The target is a DNA-binding MarR family transcriptional regulator from Propionibacteriales.

Target sequence: MSTREVVQQSTKDLHAPNLRSTPGLASALRPSILRLARRLRQMRDESAELNSNQLSAMSVLFNHGDQLMGELAEREKVRPPSMTRIVNDLEEGGYVTRQPGPHDKRQSLVSLTDRGRDMIIANRRRRDSWLAVRLAELTPAERDILRQAVPILEKVNHA

Starting minibinder sequence: SDGELSEEDAEILKLFADQVEKILAKRKSGDPKAEHQAEAMIEVLEYFKAQSDNSSFKSRAQDLIERLRSN

Here is the predicted structure of the unmutated complex.
Amino acid sequence: MSTREVVQQSTKDLHAPNLRSTPGLASALRPSILRLARRLRQMRDESAELNSNQLSAMSVLFNHGDQLMGELAEREKVRPPSMTRIVNDLEEGGYVTRQPGPHDKRQSLVSLTDRGRDMIIANRRRRDSWLAVRLAELTPAERDILRQAVPILEKVNHA
Amino acid sequence: SDGELSEEDAEILKLFADQVEKILAKRKSGDPKAEHQAEAMIEVLEYFKAQSDNSSFKSRAQDLIERLRSN
Repeated sequence: MSTREVVQQSTKDLHAPNLRSTPGLASALRPSILRLARRLRQMRDESAELNSNQLSAMSVLFNHGDQLMGELAEREKVRPPSMTRIVNDLEEGGYVTRQPGPHDKRQSLVSLTDRGRDMIIANRRRRDSWLAVRLAELTPAERDILRQAVPILEKVNHA
Repeated sequence: SDGELSEEDAEILKLFADQVEKILAKRKSGDPKAEHQAEAMIEVLEYFKAQSDNSSFKSRAQDLIERLRSN
């Protein structure tokens, strides 16, 4: 290995995050997680032309059932007027319906339609199938590391 | 149940078939990753086959599994 190649390797190492430190690990994980998340978002059905906020709200309804508008806004960490616009767009597209709240008519109860449920199921199948194929390309040892990482990432997300 | 494949199911099967072809090509070339990838891909095919209610999807997924197991 020439002196030039040794210098190139040393420079490459200086640009790499220090994975043995907490700040270095954070610096390495952030861009990797964001890139993977972007790839998964790109697997959605382009014909529907729904954005990430709309799909996220529909996912909450799919996972947790009917939600009051305020509950949905809280889960999605958006201000109520923003959630109202998201729900208006989804209702206009036929993905959700709303009705007066069962205990307070001033509130809106938001529900998925059959079209909304079908959209979420199809998008989950697309994303899951793509990710499963990518994971199948890894070695067993690499998959085992990711298996162990799942509950750790959940812990970080709930903090 | 029997029925035509949805557009989404057809896309998923194409994704799976393309990966199976890559694995089979690696096997022919002696790539050491081929068998690990085949084993994992069979797990993927079995999962999506079991999840589906569509008999055409199930049959095509099974055909891909058999190709990986016979080569």

All structures here are computer models, and every effect on binding is predicted from them rather than measured.

## Mutant 1: F48L+F57M

As a variant of the starting design, the first incumbent, F48L+F57M is predicted to be a far weaker binder. In the incumbent, F48 on helix 2 rests against target D128 and S129, while F57 on helix 3 only grazes target R125. The mutant cannot be placed reliably on the target, so its contacts are unknown.

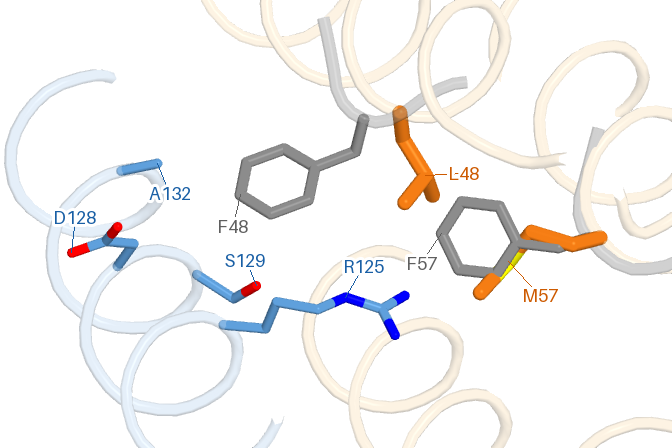
F48L+F57M near target R125, D128, S129 and A132, with old side chains gray, new ones orange and target residues blue. Only one of the repeated predictions is pictured each time, with dashes for its possible hydrogen bonds; a bond that most other predictions lack is treated as absent in the text.

## Mutant 2: Q37F+A40T

Relative to the incumbent, Q37F+A40T makes the modelled interaction far weaker. On binder helix 2, Q37 hydrogen-bonds to the backbone of target E137, whereas phenylalanine merely brushes that region. Binder T40 meets target A136 as alanine did. The missing hydrogen bond plausibly contributes.

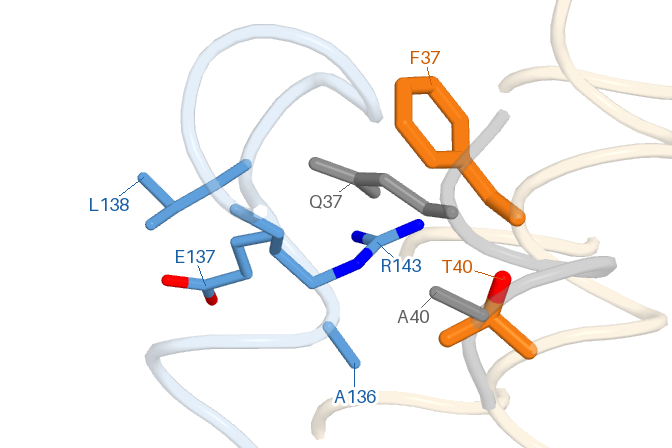
Q37F+A40T near target A136, E137, L138 and R143.

## Mutant 3: E11I+F48L

The E11I+F48L mutant's predicted affinity is far lower than the incumbent's. It removes both the salt bridge from E11, on binder helix 1, to target R126 and the ring lying against target D128 and S129. No dependable complex emerges, and suspicion falls on F48L, shared with mutant 1.

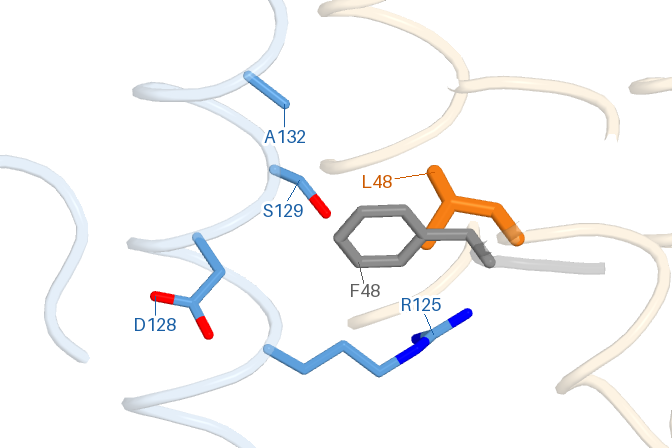
F48L near target R125, D128, S129 and A132.

## Mutant 4: F48L

Predicted consequence of F48L: greatly weakened binding. This substitution alone leaves the binder without a trustworthy placement, and could account for mutants 1 and 3. Leucine is still hydrophobic, so the surface at target D128 and S129 seems to need the reach or flat face of a ring.

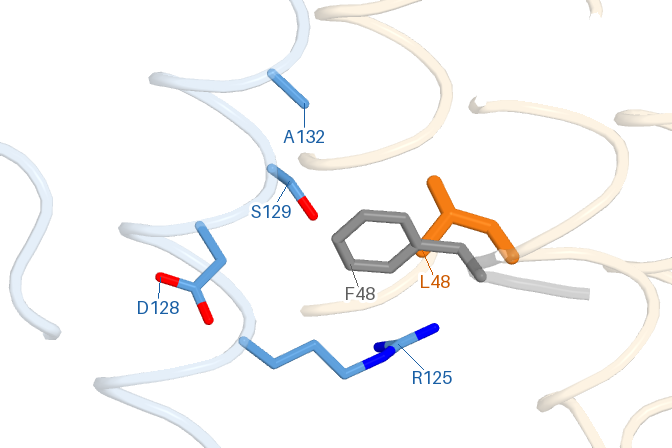
F48L beside target R125, D128, S129 and A132.

## Mutant 5: I12D+L15I

I12D+L15I is expected to be a far weaker binder than the incumbent. On binder helix 1, position 12 trades packing against target R125 and S129 for a salt bridge and a hydrogen bond. Binder L15 spans target S129, W130 and V133, but isoleucine keeps only V133, and binder E8 also leaves target A122. The new polar bonds apparently cannot repay the lost packing.

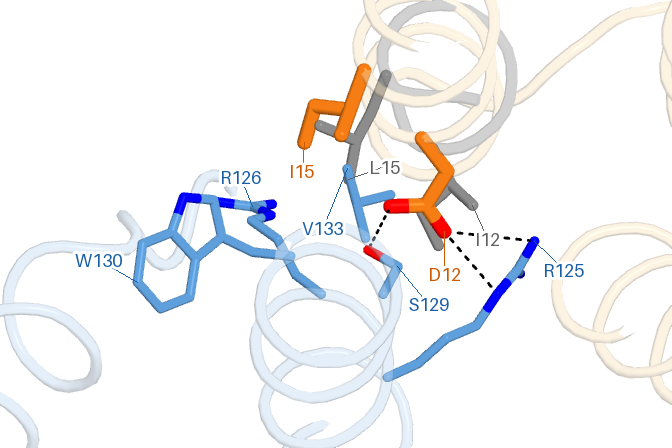
I12D+L15I near target R125, R126, S129, W130 and V133.

## Mutant 6: Q37F

Relative to the incumbent, Q37F makes the predicted interaction weaker. The ring lies against target E137 but cannot hydrogen-bond to its backbone, which probably explains the cost. Mutant 2 falls further, suggesting that the branched threonine at binder position 40 adds a penalty there.

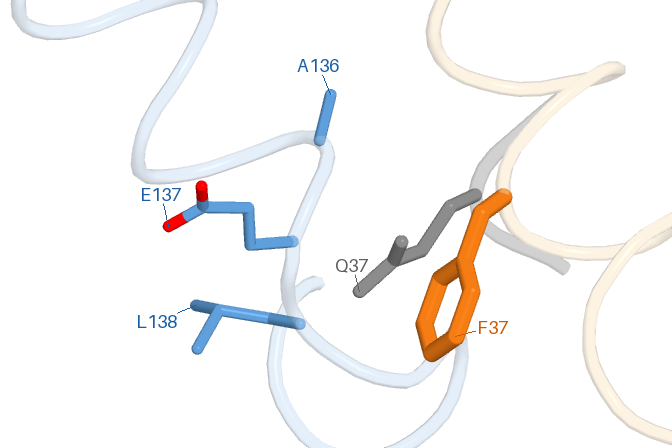
Q37F near target A136, E137 and L138.

## Mutant 7: Q19S+A40R

The computed affinity of Q19S+A40R is far below the incumbent's. Q19 on binder helix 1 touches target V133 and hydrogen-bonds to target E137, while the shorter serine hardly reaches V133. Binder R40 still meets target A136 but brings positive charge close to target R143. Either change could be costly.

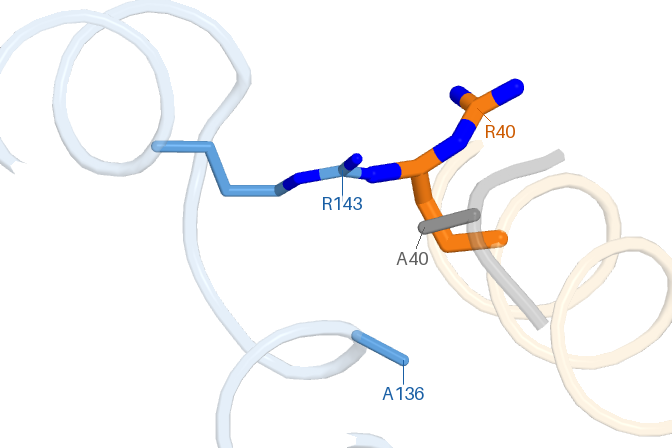
A40R near target A136 and R143.

## Mutant 8: L15F+A40L

Expected consequence of L15F+A40L: greatly weakened binding. Both substitutions enlarge binder side chains already in contact, L15 with target S129, W130 and V133, and A40 with target A136. Crowding is a reasonable guess, but there is no reliable complex to check it against.

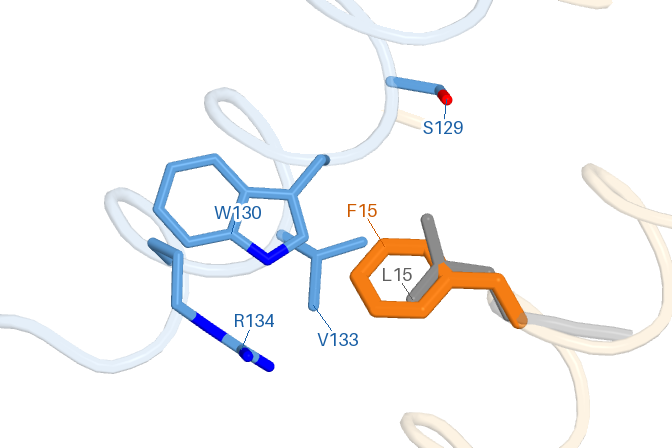
L15F, laid onto the incumbent's pose, near target S129, W130, V133 and R134.

## Mutant 9: L15Y+F48R

As a variant of the incumbent, L15Y+F48R is predicted to be a far weaker binder. A bulky polar ring replaces the leucine facing target W130, and a flexible cation replaces the ring facing target D128 and S129. The binder's placement becomes uncertain, perhaps because two packing sites are disturbed together.

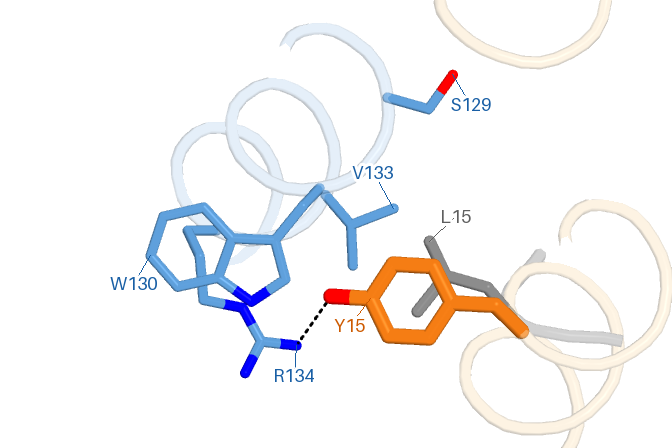
L15Y near target S129, W130, V133 and R134.

## Mutant 10: E11M

E11M makes the modelled interaction neither appreciably stronger nor weaker, and the incumbent stays. The salt bridge to target R126 gives way to methionine packing against the same arginine. Either that packing compensates or the bridge contributes little.

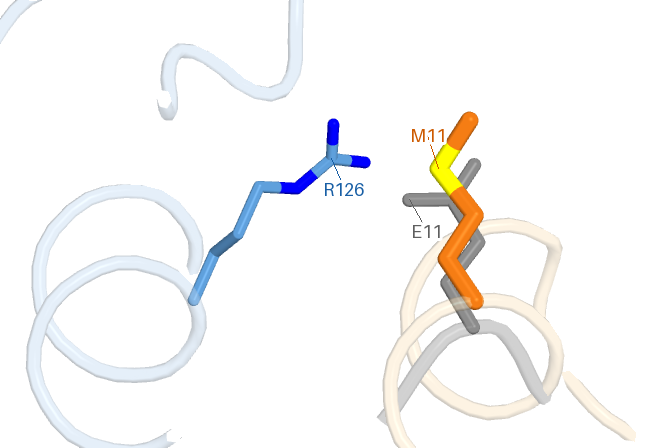
E11M beside target R126.

## Mutant 11: Q37K+F48Y

The Q37K+F48Y mutant's predicted affinity is lower than the incumbent's. Binder K37 loses the hydrogen bond to the backbone of target E137 and forms no salt bridge instead. Binder Y48 leaves target D128 but stays on S129 and hydrogen-bonds to its backbone. The loss is milder than with F48L, consistent with a preference for an aromatic ring.

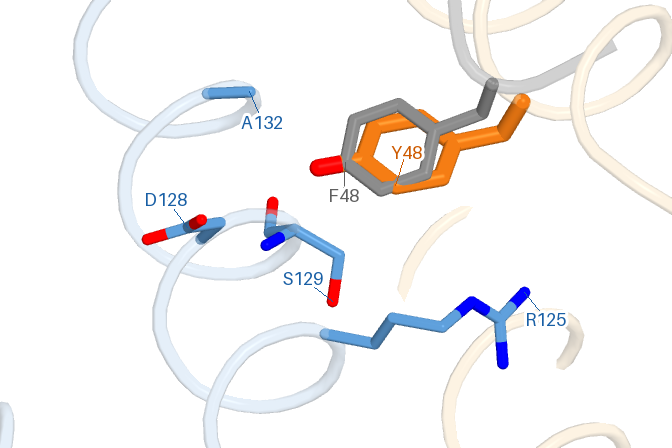
F48Y near target R125, D128, S129 and A132.

## Mutant 12: E7K

Predicted consequence of E7K: strengthened binding, making this mutant the incumbent. E7 on binder helix 1 has no persistent target contact, and lysine only skims target S47. So light a touch explains little, but swapping negative charge for positive near target D45 may improve the electrostatics.

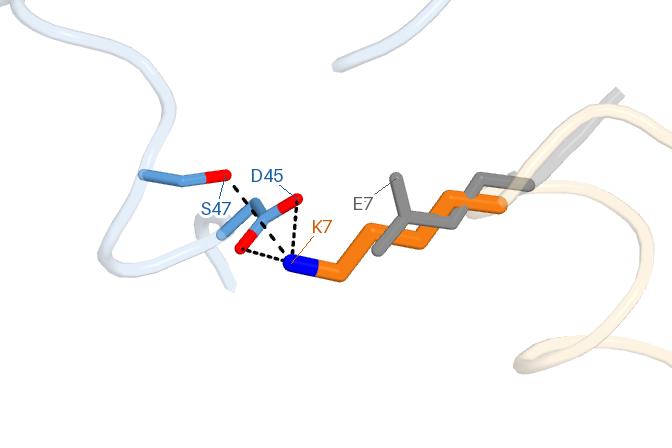
E7K near target D45 and S47.

## Mutant 13: Q37N+M41H

As a variant of the new incumbent, Q37N+M41H is expected to be a weaker binder. Asparagine keeps the amide but seems too short to hydrogen-bond to the backbone of target E137. On binder helix 2, M41 sits against target V133, whereas histidine only grazes V133 and A136. The two losses cannot be separated.

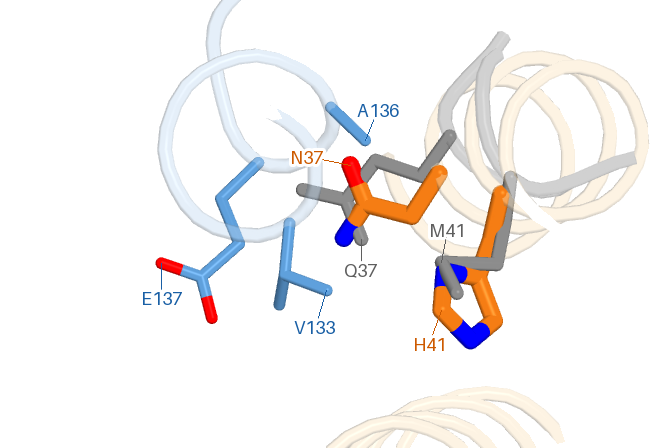
Q37N+M41H near target V133, A136 and E137.

## Mutant 14: K7N+M41S

Relative to the incumbent, K7N+M41S makes the computed interaction far weaker. Binder N7 lacks the lysine's charge and its light contact with target S47, and S41 no longer reaches target V133. Binder Q19 also shifts its hydrogen bond from target E137 to the backbone of V133, hinting that the methionine helps organize its surroundings.

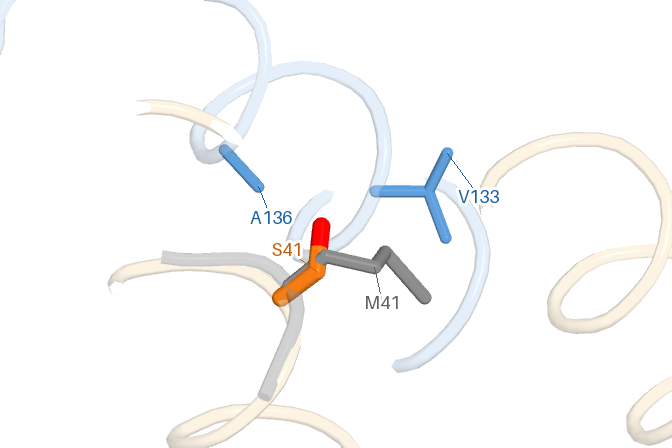
M41S near target V133 and A136.

## Mutant 15: Q37R+V44I

The modelled affinity of Q37R+V44I is lower than the incumbent's. On binder helix 2, I44 keeps valine's contact with target A132, but R37 loses the backbone hydrogen bond to target E137, and binder H36 parts from target T139. Position 37 is the likelier cause, although V44I is not tested alone.

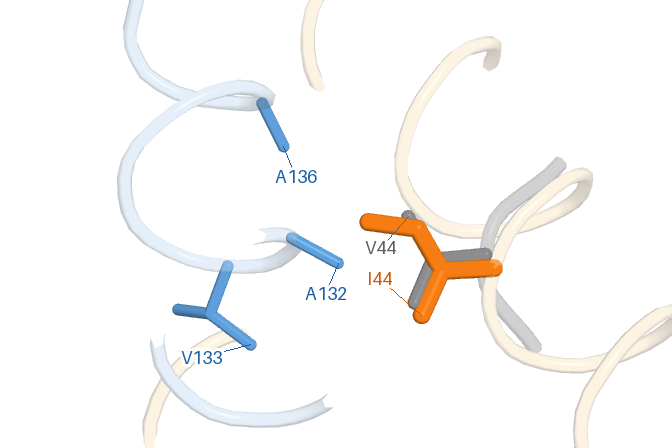
V44I near target A132, V133 and A136.

## Mutant 16: E4I

Computed consequence of E4I: essentially preserved binding, and the incumbent stays. Neither side chain makes a lasting target contact from this early position in binder helix 1, which presumably explains the tolerance.

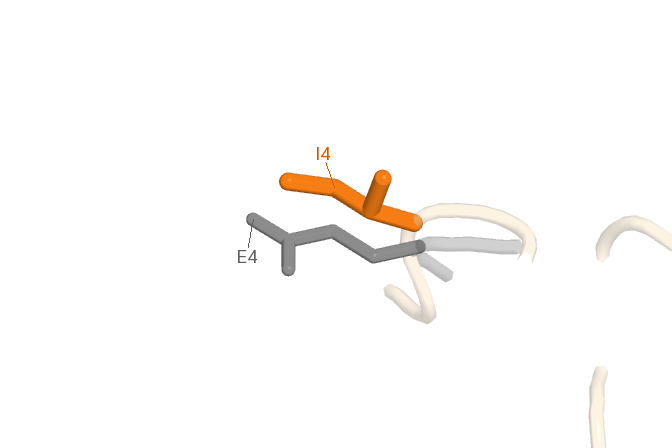
E4I, with no target residue close enough to draw.

## Mutant 17: I12R+Q37E

I12R+Q37E is predicted to be a weaker binder than the incumbent. Binder R12 keeps its packing and hydrogen-bonds to target S129, but puts positive charge beside target R125, which loses its salt bridge with binder D9. Binder E37 touches target E137 without the backbone hydrogen bond. A new contact between binder E8 and target R126 apparently does not compensate.

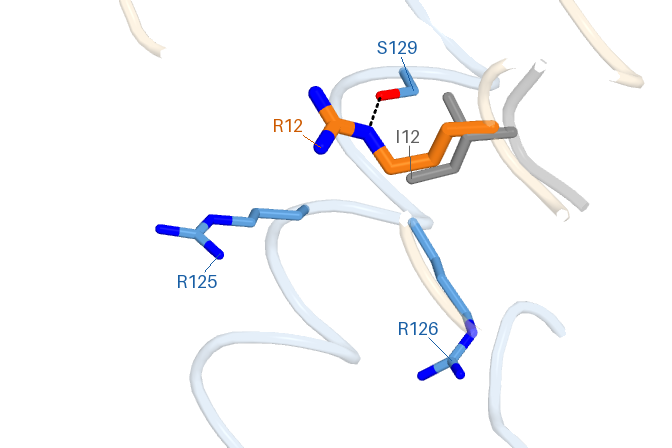
I12R near target R125, R126 and S129.

## Mutant 18: E8A+E11A

Relative to the incumbent, E8A+E11A makes the predicted interaction stronger, and both substitutions carry forward. Binder position 8 loses its contact with target A122, and position 11 its salt bridge to target R126. Meanwhile binder I12 gains packing against target R126, and binder F48 against target R125. Smaller side chains may let the helices settle closer, though neither substitution is isolated.

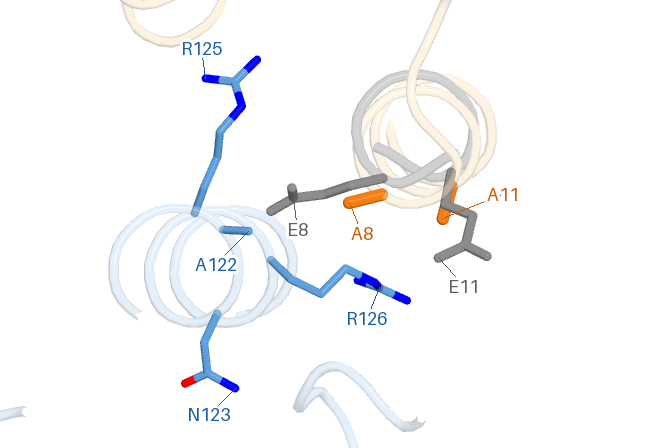
E8A+E11A near target A122, N123, R125 and R126.

## Mutant 19: S6E+A11E

The S6E+A11E mutant's predicted affinity is higher than the incumbent's, and it takes over. Binder E11 regains its salt bridge to target R126 despite lying near the acidic target D45, while binder position 6 has no steady contact before or after. Binder E4 also nears target D45 and gains a salt bridge to target R115, and binder F48 leaves target R125. The bridges may explain the gain, but each substitution's share is unknown.

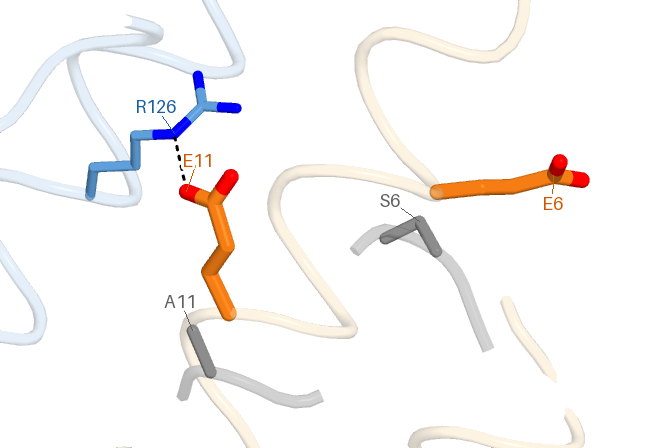
S6E+A11E, shown with target R126.

## Final design

Mutant 19 is the best overall. It differs from the start by S6E+E7K+E8A and is predicted to bind far more strongly, with a confidently modelled interface.

Final sequence: SDGELEKADAEILKLFADQVEKILAKRKSGDPKAEHQAEAMIEVLEYFKAQSDNSSFKSRAQDLIERLRSN

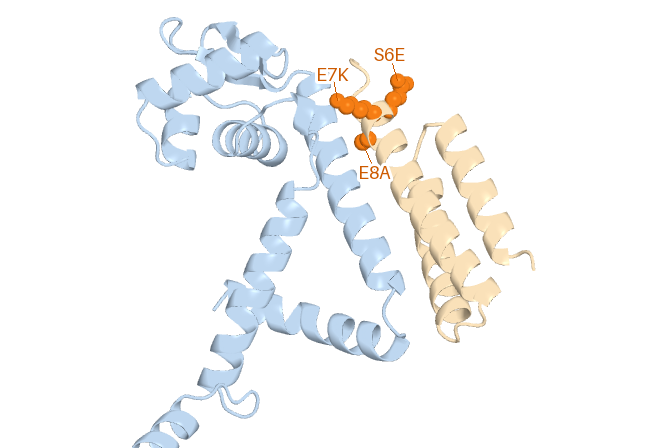
The final complex, with the target pale blue, the binder pale orange and the side chains of S6E+E7K+E8A as orange spheres.

In this final model, binder K7 forms a salt bridge with target D45 and a hydrogen bond with target S47, and binder A8 fits against target A122 and R126. The binder's N-terminus also engages: D2 and E4 pair with target R115, and L5 lies against target D118, I121 and A122.

The predictions favor a hydrophobic binder face along the target helix from R125 to A136. That means an aromatic ring at binder position 48, aliphatic I12 and L15, a small A40 and a long nonpolar M41, alongside F16 and V44. They also favor glutamines at binder positions 19 and 37, long enough to hydrogen-bond to target E137. Single substitutions support F48 and Q37, while the rest are inferred from paired substitutions or, for F16, contacts alone.

At the edge, the predictions favor lysine at binder position 7, probably a small residue at 8, and acids facing target R115, R125 and R126, although binder position 11 also accepts methionine. They disfavor removing the ring at binder position 48, losing the hydrogen bond at 37 and, less certainly, adding charge at 12, adding bulk at 15 or 40, or shortening 19 or 41.